Student: The target is a DUF4364 domain-containing protein from Eubacteriales.

Target sequence: MQAETLMLYKLIVLYILDKVDFPLTNGQLTNFILEKEYTNYFSIQQTISELIDDQYISAETIRNSSLYQITDSGKETLSFFCNTIAQAIRDDIDIYLKEHKYSLREEVSTLADYFEVKKDEFITHLRVMEGSSAIIDLKLSVPTEREANLICNNWKQKSSDIYTYVISSLIAD

Starting binder: INMDFRALRRGAGRMSDEERLRNAREALREIESSEPTEEDYADALNLLKAFAKHAKSARIRAEIREVHKQIAKRSLAR

Tutor: All structures and binding effects here are predictions, not measurements, and may be mistaken.

Student: The first step is E38S. The binder's Glu38 lies against the target's Asp53. What happens?

Tutor: It comes out far ahead in the prediction and becomes the incumbent. Ser38 touches the target's Asp53 and Asp54, hydrogen-bonding to the latter, and binder Arg78 gains a backbone hydrogen bond with target Lys10. Serine probably relieves repulsion between negative charges while offering a well-placed hydroxyl.

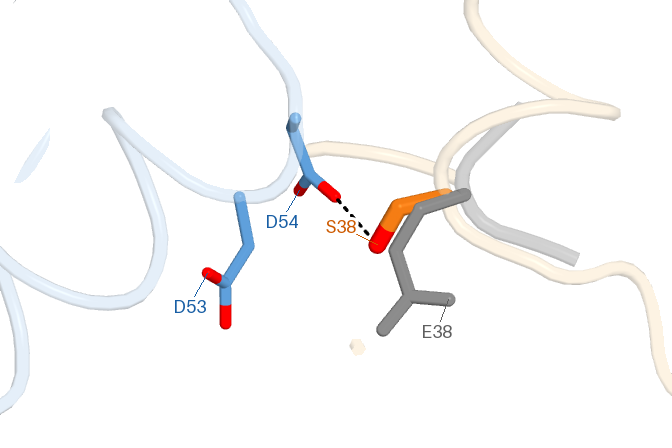
E38S beside target Asp53 and Asp54, with the old side chain gray, the new one orange and target residues blue. Each close-up shows one of several predicted models, with close polar atoms joined by dashes; the text goes by what most predictions agree on, which may be fewer bonds.

Student: What about A72P+K73E+L76P+A77T? On the target, Ala72 touches Phe81, Lys73 meets Met7 and Phe81, and Ala77 grazes Ala3. Binder Leu76 nestles among target Met7, Lys10, Tyr56, Thr77 and Phe81.

Tutor: Together they are predicted to weaken binding greatly, and no reliable pose emerges. Two prolines could disrupt the binder's fourth helix, though the four effects cannot be separated.

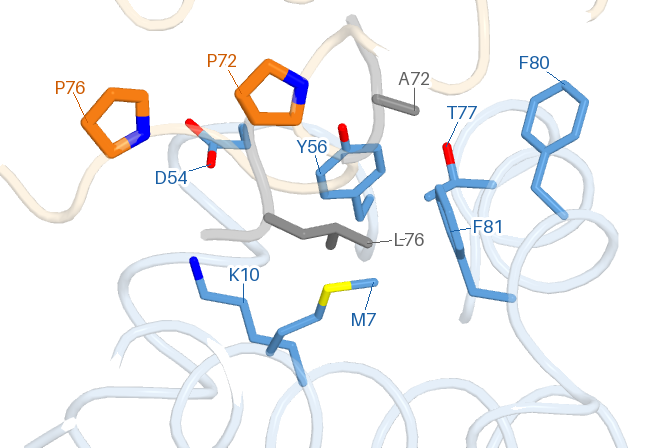
L76P and A72P laid onto the earlier pose, near target Met7, Tyr56 and Phe81.

Student: And A42I+K49N+K69M+S75T? Ala42 contacts target Gln55, Lys49 target Glu76, and Lys69 target Phe80 and Phe81, while Ser75 hydrogen-bonds to target Tyr56.

Tutor: This set falls far behind in the prediction, with no trustworthy placement. Four contact positions change at once, so none can take the blame alone.

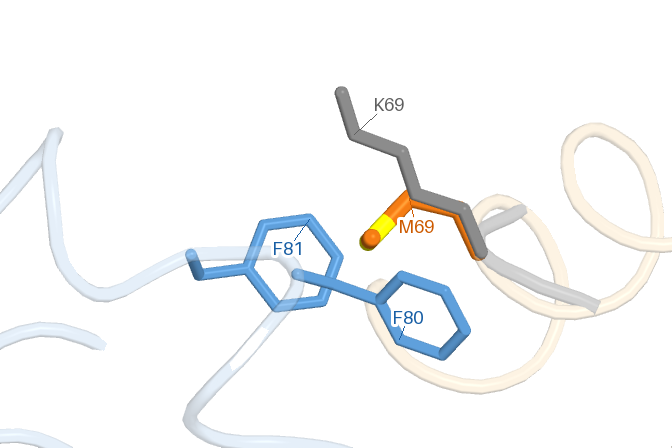
K69M laid onto the earlier pose, beside target Phe80 and Phe81.

Student: R78K changes the binder's terminal arginine, which has a salt bridge to target Asp54 besides its bond with Lys10. How does it fare?

Tutor: It comes out about level, so the incumbent stays. Lys78 loses the backbone bond but keeps the salt bridge, suggesting that either positive side chain serves.

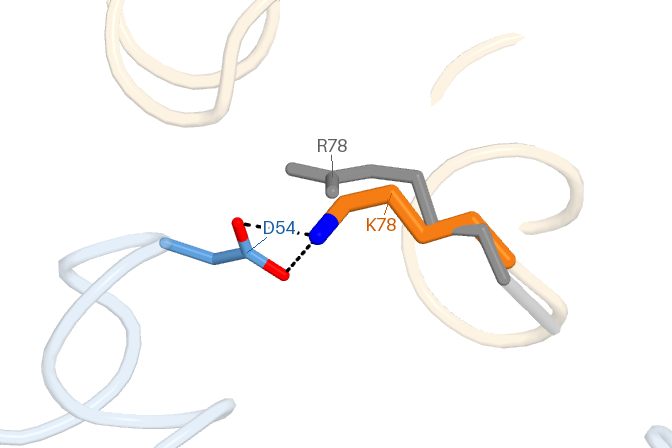
R78K beside target Asp54.

Student: What does S38K do, replacing the serine bonded to target Asp54?

Tutor: It is predicted to weaken binding. Lys38 touches target Asp53 but loses Asp54. Binder Leu45 also leaves target Tyr56, although Ala72 gains target Phe80. Opposite charge apparently cannot replace serine's close fit.

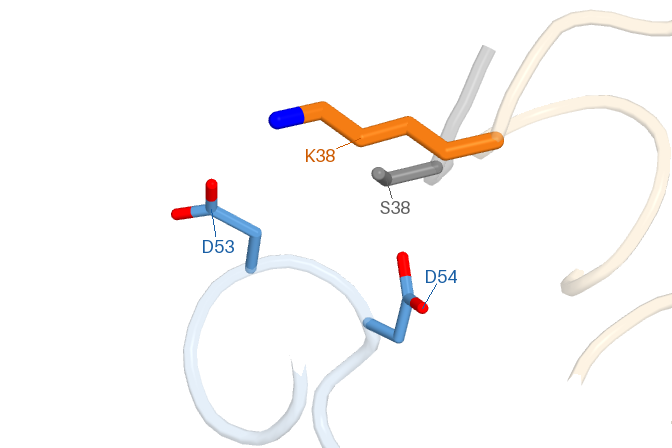
S38K beside target Asp53 and Asp54.

Student: And L76V, at the leucine surrounded by target Met7, Lys10, Tyr56, Thr77 and Phe81?

Tutor: The prediction puts it far behind, without a dependable pose. Valine is shorter and less suited to helices, so it may fail to fill this largely hydrophobic pocket.

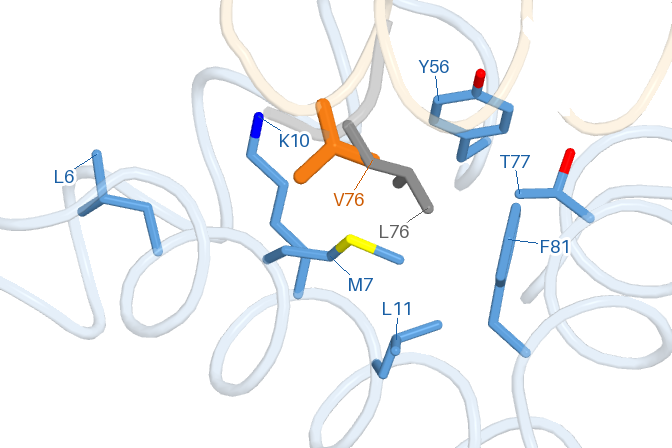
L76V laid onto the earlier pose, among target Met7, Lys10, Tyr56, Thr77 and Phe81.

Student: S38N puts an amide where serine meets target Asp53 and Asp54. What follows?

Tutor: Weaker binding is predicted. Asn38 retains only Asp53, while binder Ala72 loses target Phe81 and Arg78 loses its bond with target Lys10. Polarity alone seems insufficient.

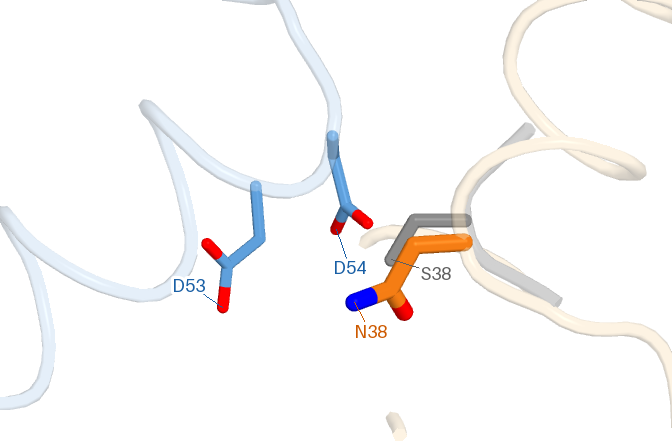
S38N beside target Asp53 and Asp54.

Student: How about S75Y, at the fourth-helix serine that hydrogen-bonds to target Tyr56?

Tutor: It comes out far behind in the prediction, and its placement is uncertain. Tyrosine keeps a hydroxyl, but on a ring that is probably too bulky here.

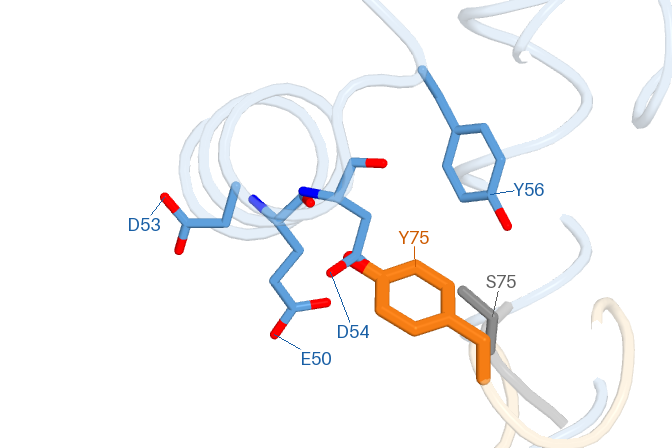
S75Y laid onto the earlier pose, near target Asp53, Asp54 and Tyr56.

Student: And S75A, at that same partner of target Tyr56?

Tutor: This too is predicted to weaken binding sharply, leaving no convincing pose. Alanine essentially just removes the hydroxyl, which suggests the hydrogen bond matters and smallness is not enough.

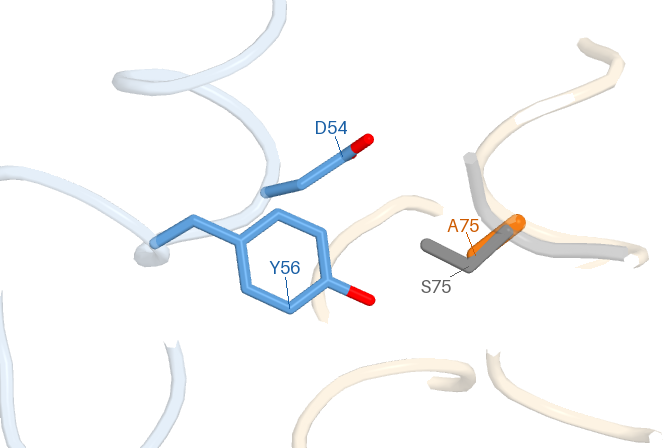
S75A laid onto the earlier pose, beside target Asp54 and Tyr56.

Student: E39Q changes a third-helix glutamate with no consistent target contact. What is the result?

Tutor: It comes out ahead in the prediction, so the incumbent now carries E38S+E39Q. Gln39 hydrogen-bonds to target Gln55, though Arg78 loses its backbone bond with target Lys10. The new bond may help, as may shedding negative charge near an acidic patch.

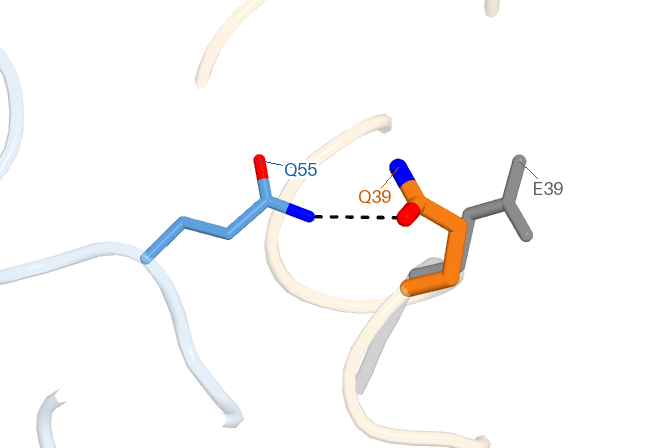
E39Q beside target Gln55.

Student: What of S75F, replacing the serine bonded to target Tyr56?

Tutor: Predicted binding weakens greatly, and no pose is reliable. Phenylalanine adds bulk and removes the hydroxyl, plausibly combining the problems of tyrosine and alanine.

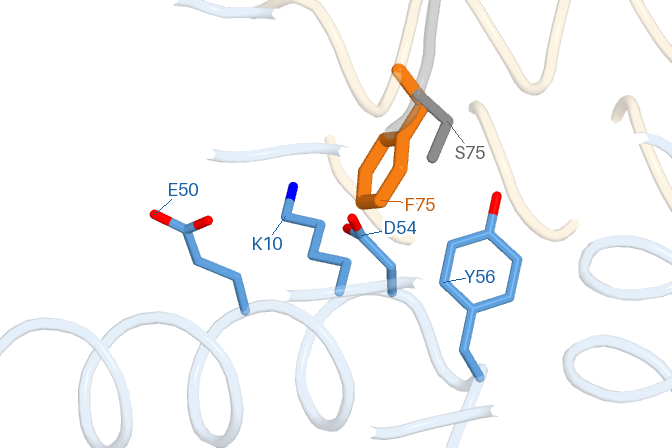
S75F laid onto the earlier pose, near target Lys10, Asp54 and Tyr56.

Student: And K73L, where the binder's lysine rests on target Met7 and Phe81?

Tutor: The prediction is essentially unchanged, and the incumbent stays. Leu73 touches the same pair, so lysine's hydrocarbon stretch may already do that job.

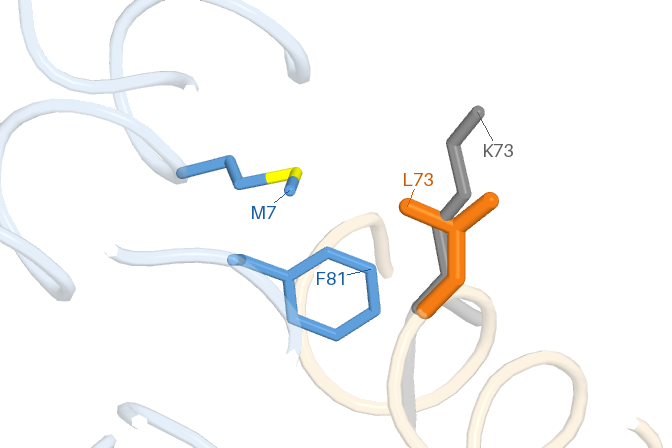
K73L beside target Met7 and Phe81.

Student: S38R swaps the serine at target Asp53 and Asp54 for arginine. How does that go?

Tutor: It comes out behind in the prediction. Arg38 touches Asp53 and forms a salt bridge with Asp54, but binder Ala42 loses target Gln55 and Lys73 loses target Met7. Accommodating the long side chain may shift the binder, costing more than the bridge returns.

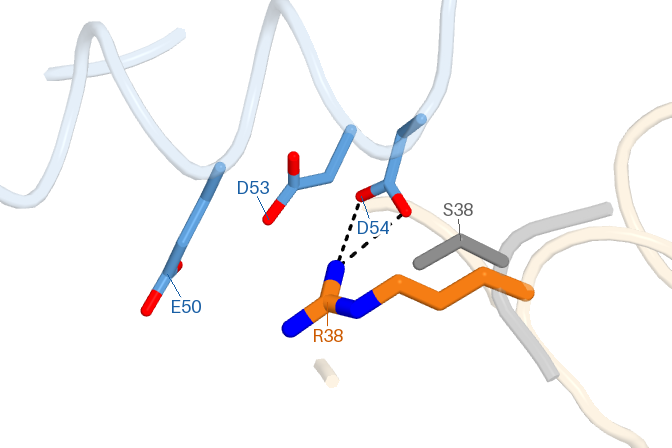
S38R near target Glu50, Asp53 and Asp54.

Student: What about K49L+A52V+K73L+A77L? Lys49 now only brushes target Asp72 and Glu76, Ala52 has no lasting contact, Lys73 meets target Met7 and Phe81, and Ala77 grazes target Ala3.

Tutor: This step is predicted to strengthen binding, and all four substitutions join the incumbent. Leu49 settles against target Asp72 and Glu76, and Leu77 against target Ala3, Glu4 and Met7. Leu73 keeps the same partners, and Val52 has none. Binder Arg65 gains a hydrogen bond to target Ser79 and binder Ala72 reaches target Thr77, while Ser38 loses some contact with target Asp54. Broader packing by Leu49 and Leu77 is a plausible cause, but this step isolates neither.

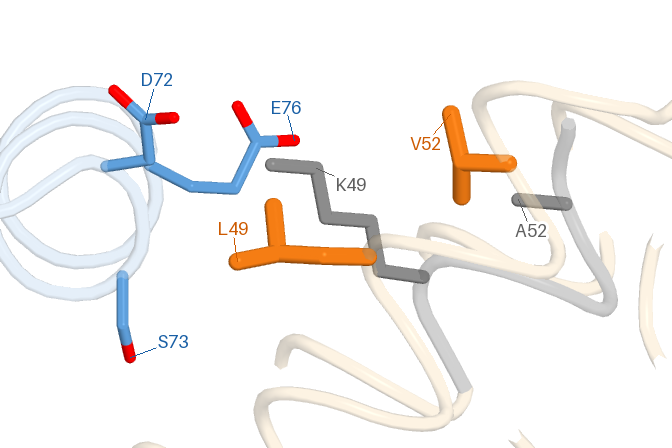
K49L and A52V with target Asp72, Ser73 and Glu76.

Student: And N23Y+S33A+V67A+H68Q? Of these binder residues, only His68 steadily touches the target, at Glu76 and Phe80.

Tutor: It finishes roughly even in the prediction and is not kept. Gln68 preserves both contacts and the other three still make none, which may explain the tie. Binder Arg65 loses its bond to target Ser79.

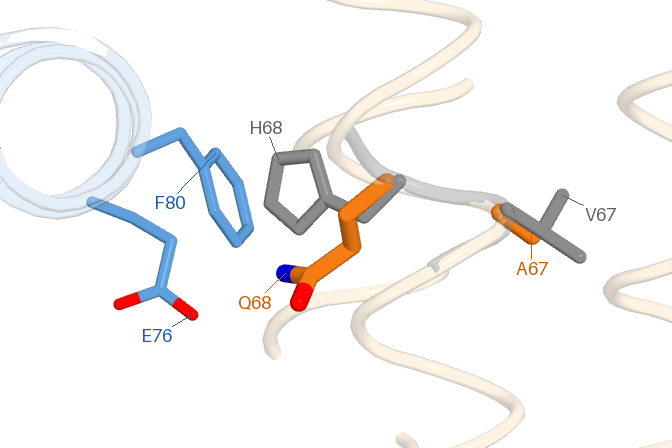
H68Q and V67A with target Glu76 and Phe80.

Student: What does L77E do, given that Leu77 lies on target Ala3, Glu4 and Met7?

Tutor: It is predicted to weaken binding. Glu77 only skims Ala3 and Met7. Glutamate probably gives up hydrophobic packing and may be repelled by target Glu4.

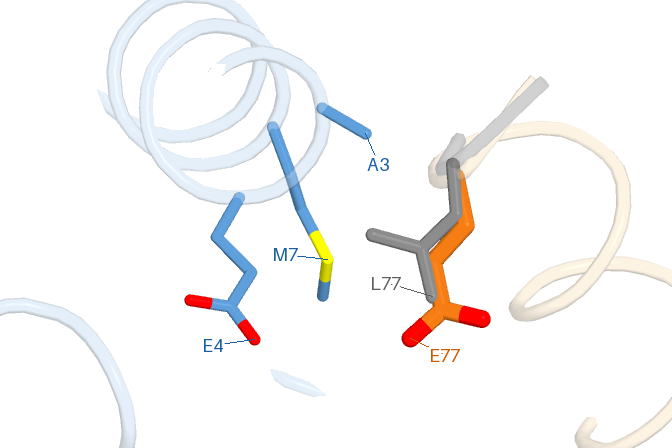
L77E beside target Ala3, Glu4 and Met7.

Student: Which design is best overall?

Tutor: The one carrying E38S+E39Q+K49L+A52V+K73L+A77L, which is far ahead of the start in the prediction.

Its sequence: INMDFRALRRGAGRMSDEERLRNAREALREIESSEPTSQDYADALNLLLAFVKHAKSARIRAEIREVHKQIALRSLLR

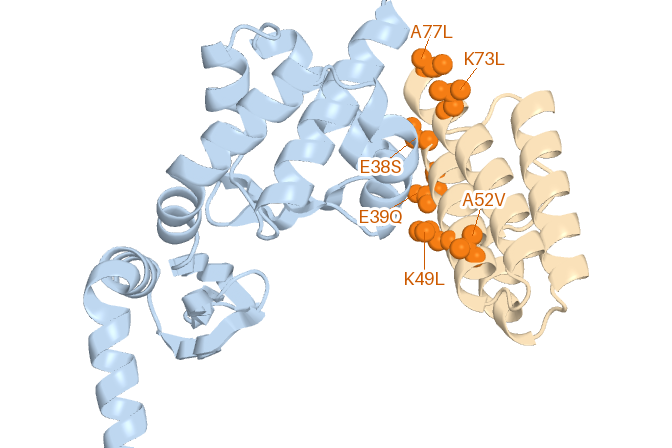
The whole final complex, with the target pale blue, the binder pale orange and side chains that differ from the start as orange spheres.

Student: So what does this target want from a binder?

Tutor: The predictions favor an intact fourth helix, with Leu76 filling the pocket around target Met7, Tyr56 and Phe81. Beside it they favor Ser75, which in the final design hydrogen-bonds to target Asp54 and Tyr56. On the third helix they prefer small, hydroxyl-bearing Ser38 at the target's aspartate pair, and neutral Gln39 at target Gln55. Leucines at binder positions 49 and 77 extend the packing, though they are favored as part of a group.

Binder Arg65, His68 and Lys69 cover target Phe80, with Arg65 also pairing with target Glu76, but their individual importance is untested. There is some latitude in the binder: lysine or leucine at 73, and arginine or lysine at 78.

The predictions disfavor glutamate, asparagine, lysine or arginine at 38, alanine or aromatic rings at 75, valine at 76, glutamate at 77 and, probably, prolines within the fourth helix.